A tyrosine, with its broad aromatic ring and hydroxyl tip, sits between a glutamine and a leucine in one loop of our target, the Rieske domain-containing protein from Granulosicoccus antarcticus.

Target sequence: MPGTALCPFVDIPDGGSLCIVHDGFPIVLARKGRSVKAYVNACPHQYLPLNHRGEKLLSADGSILRCSNHGAGFSVINGEGVEGLGIGACLDAVPIIISADNQIVVAEVLGELAAVR

Starting binder, an 83-residue helical minibinder: WRRRRRLKRRILIQIYNLAGRIAEKKRLGKGGEFADEIDEDYEDMLVLFPRLKALNEASKDEDDEDFSKAIDELEYVLDILKR

Modelled complex:
Amino acid sequence: MPGTALCPFVDIPDGGSLCIVHDGFPIVLARKGRSVKAYVNACPHQYLPLNHRGEKLLSADGSILRCSNHGAGFSVINGEGVEGLGIGACLDAVPIIISADNQIVVAEVLGELAAVR
Amino acid sequence: WRRRRRLKRRILIQIYNLAGRIAEKKRLGKGGEFADEIDEDYEDMLVLFPRLKALNEASKDEDDEDFSKAIDELEYVLDILKR
Repeated sequence: MPGTALCPFVDIPDGGSLCIVHDGFPIVLARKGRSVKAYVNACPHQYLPLNHRGEKLLSADGSILRCSNHGAGFSVINGEGVEGLGIGACLDAVPIIISADNQIVVAEVLGELAAVR
Repeated sequence: WRRRRRLKRRILIQIYNLAGRIAEKKRLGKGGEFADEIDEDYEDMLVLFPRLKALNEASKDEDDEDFSKAIDELEYVLDILKR
């Protein structure tokens, strides 16, 4: 699970998003230039998929992920709610890295490293 | 992923909330006053329930007995509320 590639970097449109399911876990990937951020694809308000009612999730400048259900907006950089019903809530971040092979890889293995100082 | 168990719990709670809202609307609006709202709530459950099942299946190497029992109960609840 951790260390497993989610998708190639190139599969994510620049200035766009890609919604995937990895081992039953719903993930939304957002790309702005060479930066990719990953979040759990569940709106914190009702836990519906952000793309339940539409596929276009990013603002024109790529800085805001918008839930298609009720228009809650979240900062792509840190997942914090910045618009509408998103204010006061945040998306649940999924730690990722971009590998040397340009794959998006889950970085959650670092939780095991808490026992190593 | 321990976050998977947290997401499972949150989705489970939301599904029960939707079921309760449907039941109350059916009780108050026996003449069909809330039919559109009931359909929307039911459609939201239909999106959430497969997600719960997929999350539970992916994490079955943990102790999932409580979630599996709840899923069986919700399958029955969804069938009843369909009417």

All structures and binding outcomes here are computed, not measured. Each step makes replacements in the parent, the best binder so far, and is compared with it. The starting binder cannot be placed on the target with confidence.

## Step 1: L7R

Variant L7R is predicted to be affinity-lowering. Arginine puts a charge where the binder's first helix has a hydrophobic leucine, but neither design docks reliably, so contacts offer no explanation. The parent stays.

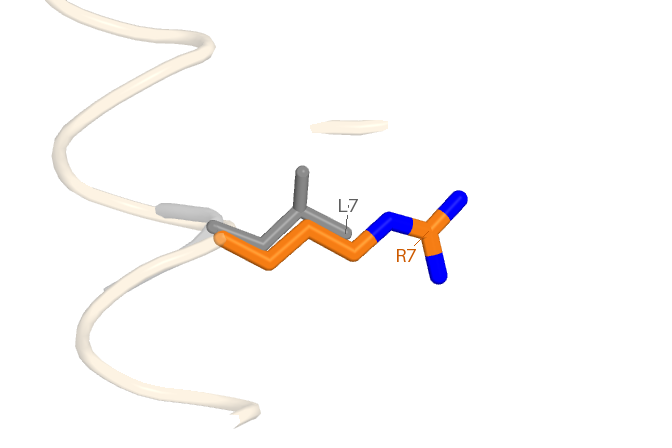
L7R, with the old binder laid onto the new pose and no target residue near enough to draw; close-ups show old side chains gray, new ones orange and target residues blue. Dashes in these pictures mark polar contacts in a single prediction; the text counts only contacts that most of the models share.

## Step 2: R3L and Q14S

When introduced together, R3L and Q14S improve predicted binding, and a definite pose appears. In the first helix, binder L3 rests against target F25 and V94, hydrophobic partners that plausibly suit leucine better than arginine. Binder S14 hydrogen-bonds to the backbone of target Q46. Either could be responsible, and both carry forward.

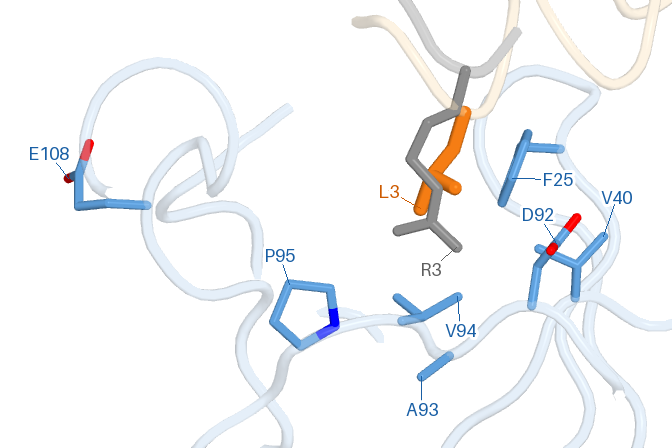
R3L beside target F25, V40, D92 and V94.

## Step 3: W1M and R51I

As far as predicted binding goes, W1M with R51I is beneficial. At the binder's tip, tryptophan lies against target M1, F25, V94 and V106, whereas methionine only grazes target M1. In the second helix, isoleucine keeps arginine's contact with target P49 but gives up P26 and a hydrogen bond to the N41 backbone.

Those losses do not explain a gain, though a new salt bridge from binder D44 to target R53 may contribute. This variant becomes the parent.

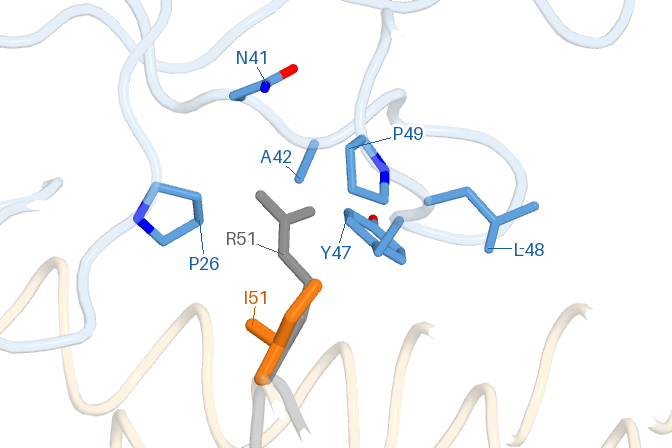
R51I near target P26, N41 and P49.

## Step 4: R10L, S14A and I71V

With R10L, S14A and I71V, predicted affinity falls sharply, and the pose becomes unreliable. In the parent, R10 leans on target Y47 and pairs with target D92, while S14 bonds to the target Q46 backbone. Neither leucine nor alanine has a polar side chain to do this work. Binder I71, in the third helix, has no lasting target contact, but its share cannot be separated. None is kept.

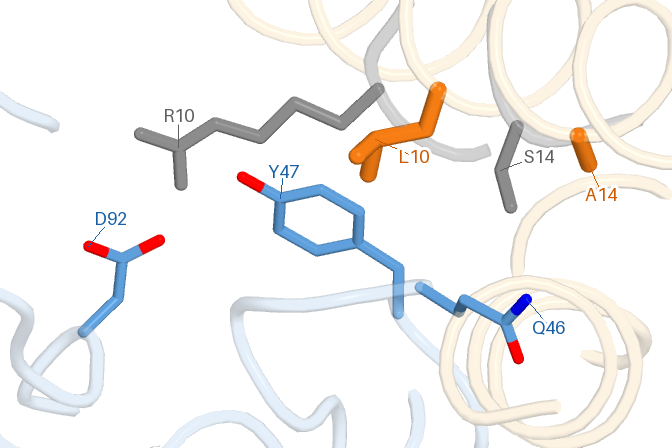
R10L and S14A laid onto the earlier pose, near target Q46, Y47 and D92.

## Step 5: L7R

Under L7R, predicted affinity goes down steeply, and no dependable pose remains. This parent shows where the leucine sits: against target F25, P26 and V40. Covering that nonpolar patch with a charged group is probably costly, since the charge must shed water. L7 stays.

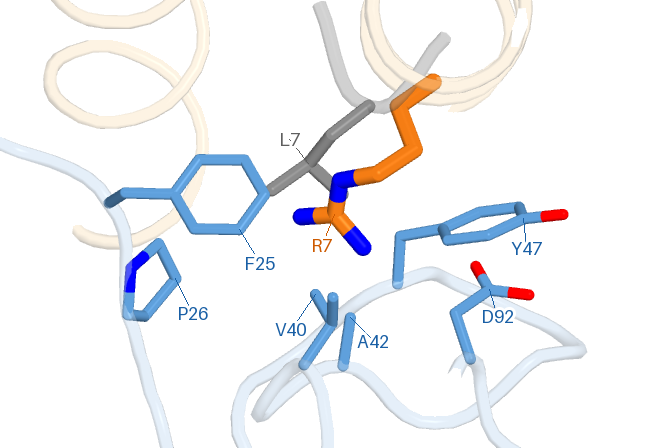
L7R among target F25, P26, V40 and Y47.

## Step 6: R6K and L55I

The variant with R6K and L55I is predicted to be roughly affinity-preserving. Lysine keeps position 6 positive and retains the salt bridge to target D92, although binder R10 loses its own. In the second helix, isoleucine trades leucine's contacts with target G24 and F25 for P26. Both replacements conserve the chemistry, which may be why little changes. The parent stands.

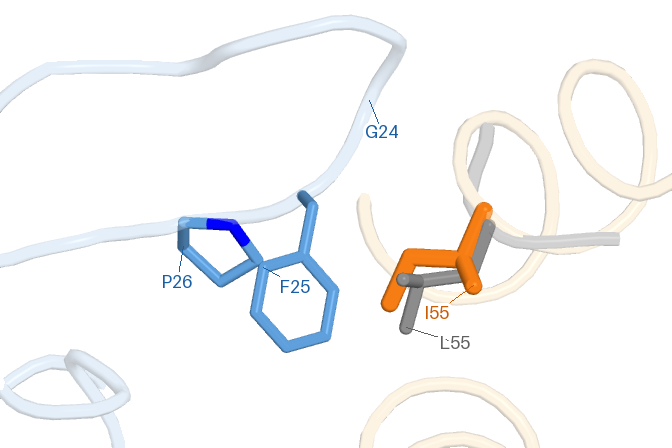
L55I beside target G24, F25 and P26.

## Step 7: S14N and I51T

When introduced together, S14N and I51T impair predicted binding. Asparagine still bonds to the target Q46 backbone and adds contact with that residue. Threonine, smaller and more polar than isoleucine, leaves target P49 and merely brushes G24 and P26. Uncovering the proline is a plausible cost, though asparagine's extra bulk could also matter. Both are dropped.

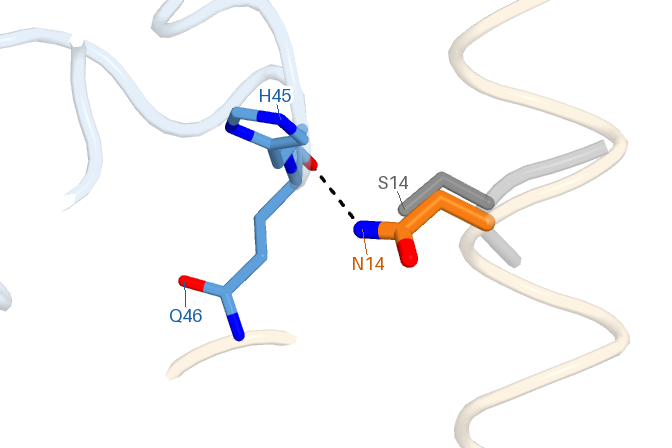
S14N next to target H45 and Q46.

## Step 8: R10N and L18M

For predicted binding, R10N with L18M is about neutral. Asparagine gives up the salt bridge to target D92 but stays against Y47 and hydrogen-bonds to it. Further along the first helix, methionine meets target Q46 more fully than leucine does. These gains may offset the lost charge pair. The parent is unchanged.

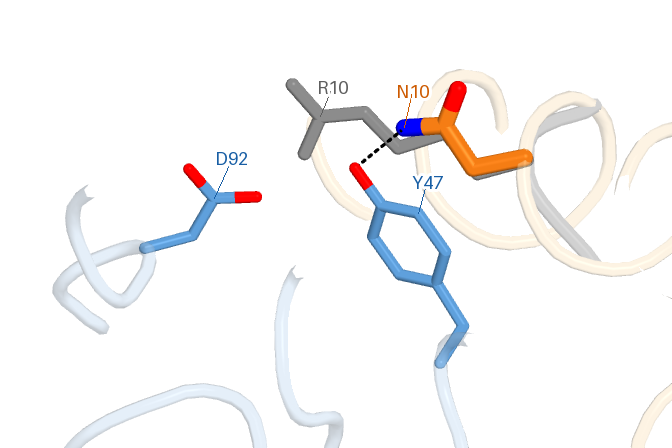
R10N with target Y47 and D92.

## Step 9: I51M

With I51M, predicted affinity rises. Both side chains touch target P49, so the local contact does not explain it. Elsewhere, binder M1 and L3 form backbone hydrogen bonds with target A115 and L113, respectively, while a few contacts lapse, including the bridge from binder R10 to target D92. Flexible, unbranched methionine may let the binder settle differently. M51 carries forward.

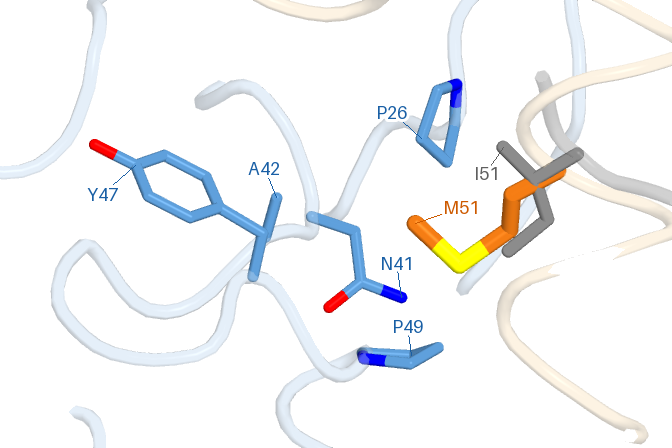
I51M near target P26, Y47 and P49.

## Step 10: L18F, D64S and R83Q

Under L18F, D64S and R83Q, predicted affinity goes up. Phenylalanine's larger ring reaches target Q46, which leucine does not steadily touch in this parent. Binder positions 64, in the third helix, and 83, at the chain's end, stay clear of the target. The ring is the visible difference, but it is not tested alone. All three join the parent.

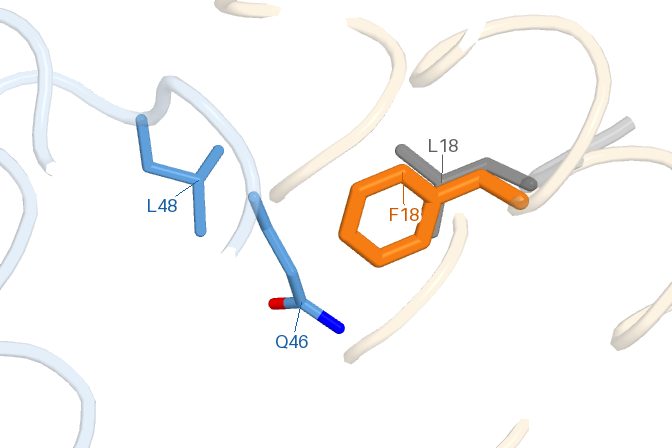
L18F beside target Q46 and L48.

## Step 11: R10N and F18L

The variant with R10N and F18L is predicted to leave affinity about the same. Asparagine again adds a hydrogen bond to target Y47, and binder I11 also meets that ring. Leucine at 18 only skims target Q46. Either the effects cancel or the phenylalanine matters less than step 10 suggests. The parent stays.

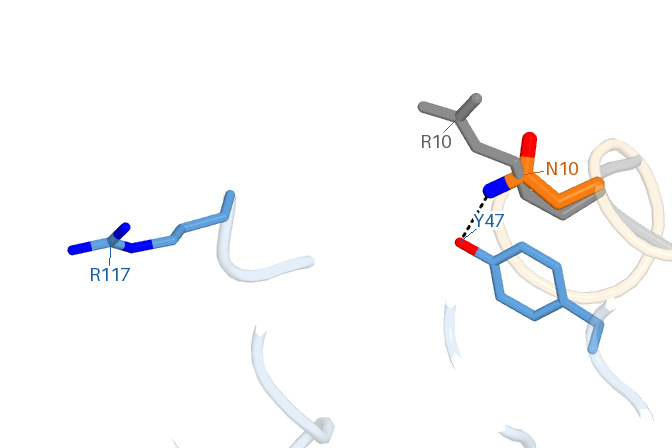
R10N with target Y47 and R117.

## Step 12: L3M and D44M

When introduced together, L3M and D44M weaken predicted binding. Methionine at 3 keeps target F25 but loses D92 and L113, including the backbone bond. At 44, in the second helix, methionine touches target L48 and H52 but lacks aspartate's hydrogen bond to H52 and salt bridge to R53. Binder E40 picks up a bridge to that arginine as binder E43 loses one. Either replacement could be costly, and neither is kept.

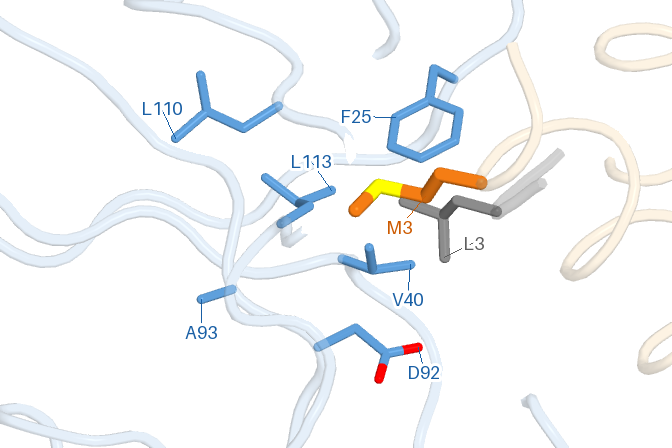
L3M among target F25, D92 and L113.

## Step 13: A58N

As far as predicted binding goes, A58N is detrimental. Alanine, in the second helix, sits against target D23, and asparagine adds a hydrogen bond to that residue's backbone. Yet binder L3 loses target L113, binder L7 trades target Y47 for P26, and binder E43 loses its bridge to target R53. The larger side chain may nudge the binder aside, so one new bond need not help overall. A58 stays.

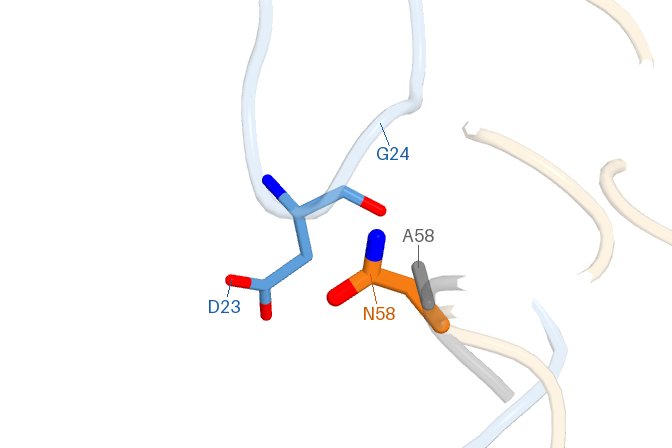
A58N next to target D23 and G24.

## Step 14: L7F and E40K

With L7F and E40K, predicted affinity stays about where it was. Phenylalanine keeps target V40 and Y47 and exchanges F25 for A42 and D92, suggesting room for another hydrophobic shape. In the second helix, lysine preserves the binder's backbone hydrogen bond to target R53 and lies along that arginine, at the price of neighboring positive charges. The parent is retained.

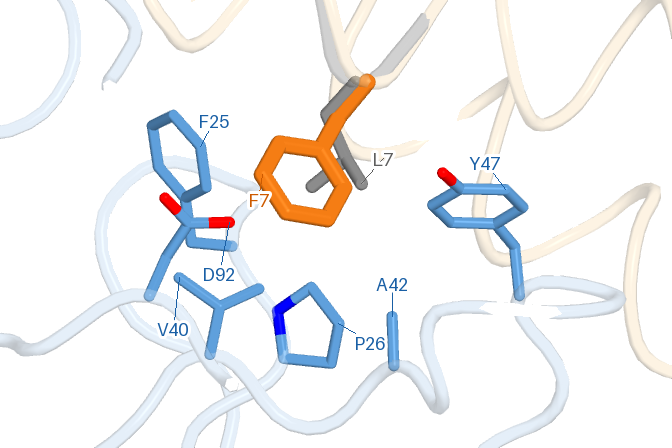
L7F among target F25, V40, A42 and Y47.

## Step 15: R2Q and R6P

Under R2Q and R6P, predicted affinity goes down. Binder R2 has only glancing contacts with target G111 and L113. Binder R6 does more, pairing with target D92, touching A115 and bonding to the backbone of the like-charged R117. Neither new residue holds a steady contact. Proline also tends to disrupt helices, which may explain why binder L3 and L7 lose contacts too. Both are discarded.

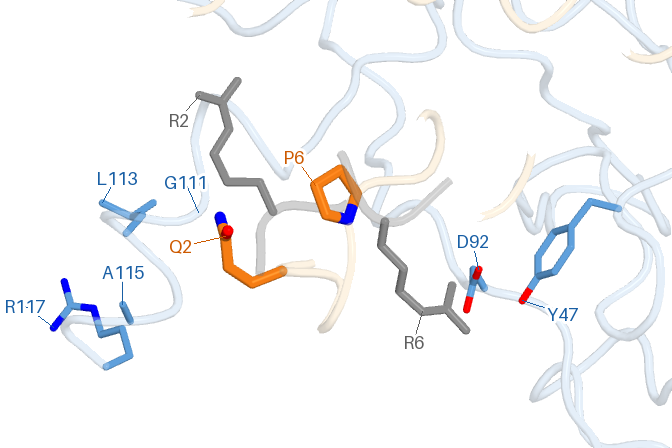
R6P and R2Q near target D92, L113, A115 and R117.

## Step 16: R2S, R10E, R21K and E40K

The variant with R2S, R10E, R21K and E40K is predicted to be affinity-enhancing. Binder S2 remains at the fringe, now also grazing target A115, and binder K21 brushes target Q46 as arginine does. Binder E10 keeps target Y47 despite the charge reversal. Binder K40 keeps its backbone bond and adds contact with target R53, while binder F18 gains target L48.

Fewer arginines may ease repulsion within the very basic first helix, but these modest contact changes single out no cause. All four carry forward.

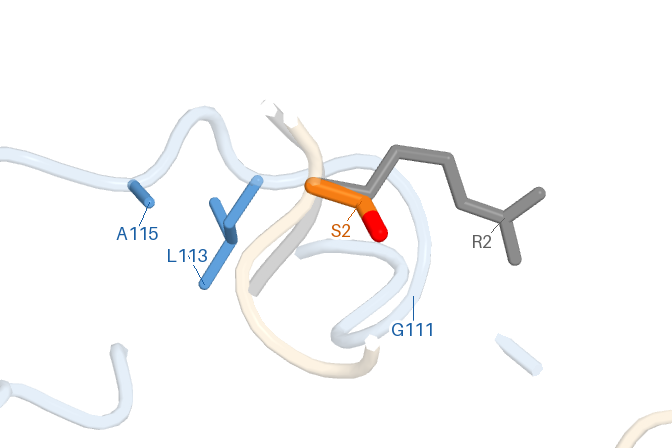
R2S near target G111, L113 and A115.

## Step 17: R4M and S14T

When introduced together, R4M and S14T greatly impair predicted binding. Binder R4 grips target D23 through a salt bridge and a bond to its backbone, while lying against F25. Methionine keeps only F25. Threonine touches target Q46 but loses serine's hydrogen bond, perhaps because its methyl group turns the hydroxyl away. Polar anchors vanish at both positions, so the blame cannot be divided. The parent stays.

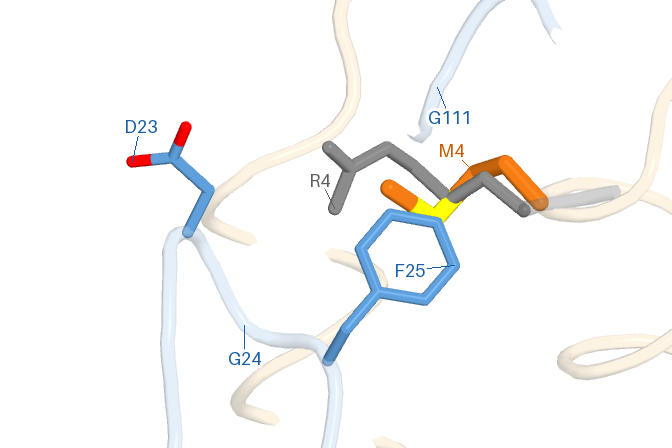
R4M beside target D23, G24 and F25.

## Step 18: L7R

For predicted binding, L7R is strongly detrimental. Arginine forms a salt bridge with target D92 and touches A42 and Y47, but abandons F25 and V40. Binder M1 also loses its backbone bond to target A115. The charge pair apparently cannot repay the lost hydrophobic contact, consistent with step 5. L7 remains.

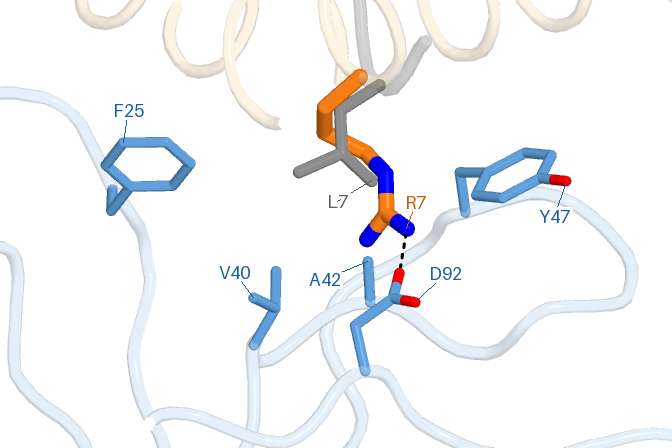
L7R among target F25, V40, Y47 and D92.

## Step 19: E10G and V47D

With E10G and V47D, predicted affinity falls. Glycine has little to offer target Y47 and tends to loosen a helix. In the second helix, aspartate gains a hydrogen bond to target H52 but loses valine's contact with P49, bringing a charge near a nonpolar surface. Either could account for the decline, and neither is kept.

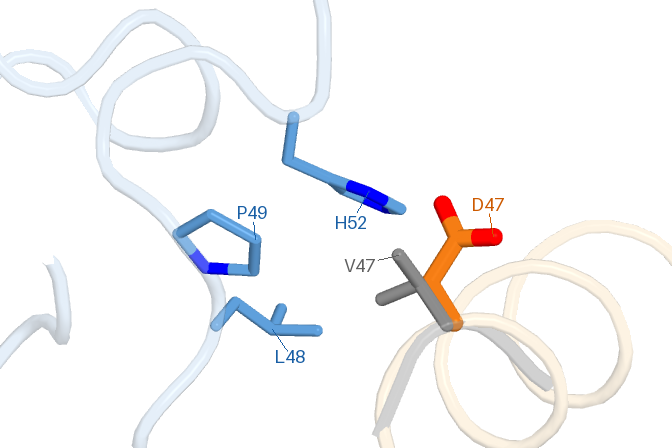
V47D near target L48, P49 and H52.

## What the target wants

The best design is the step 16 variant, with a confidently modelled interface and far better predicted binding than the start.

Final binder: MSLRRRLKREILISIYNFAGKIAEKKRLGKGGEFADEIDKDYEDMLVLFPMLKALNEASKDEDSEDFSKAIDELEYVLDILKQ

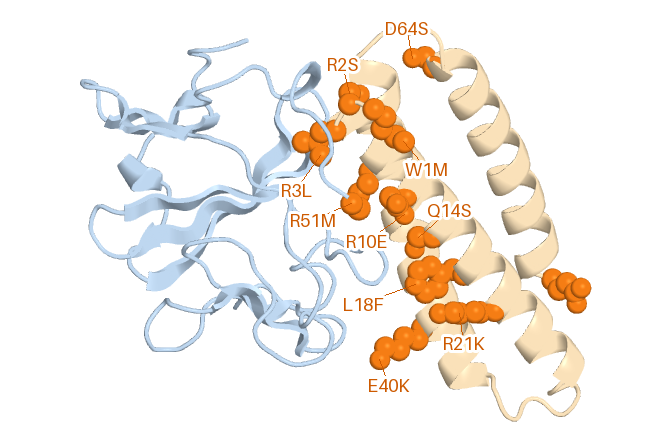
The final complex, with the target pale blue, the binder pale orange and side chains that differ from the start as orange spheres.

The predictions favor a hydrophobic center on the first helix, with binder L3 and L7 covering target F25 and L7 extending to V40 and Y47. Around it, they favor binder R4 at target D23, a positive residue at binder position 6 for target D92, and small, polar binder S14 at the target Q46 backbone. Backbone bonds from binder M1 and L3 hold the target's tail. Binder position 10 appears to accept varied polar side chains against target Y47, while binder F18 covers target Q46 and L48, with uncertain benefit.

On the second helix, they favor nonpolar binder V47 and M51 over target P49, acidic binder E43 and D44 facing target R53, and a leucine or isoleucine at 55 with a small alanine at 58, along target residues 23 to 26.

The clearest things to avoid are arginine at binder position 7 and, less severely, asparagine at 58. On evidence from combined replacements, the predictions also disfavor proline or glycine in the first helix, polar residues at binder positions 47 and 51, and removing the polar anchors at 4, 14 and 44.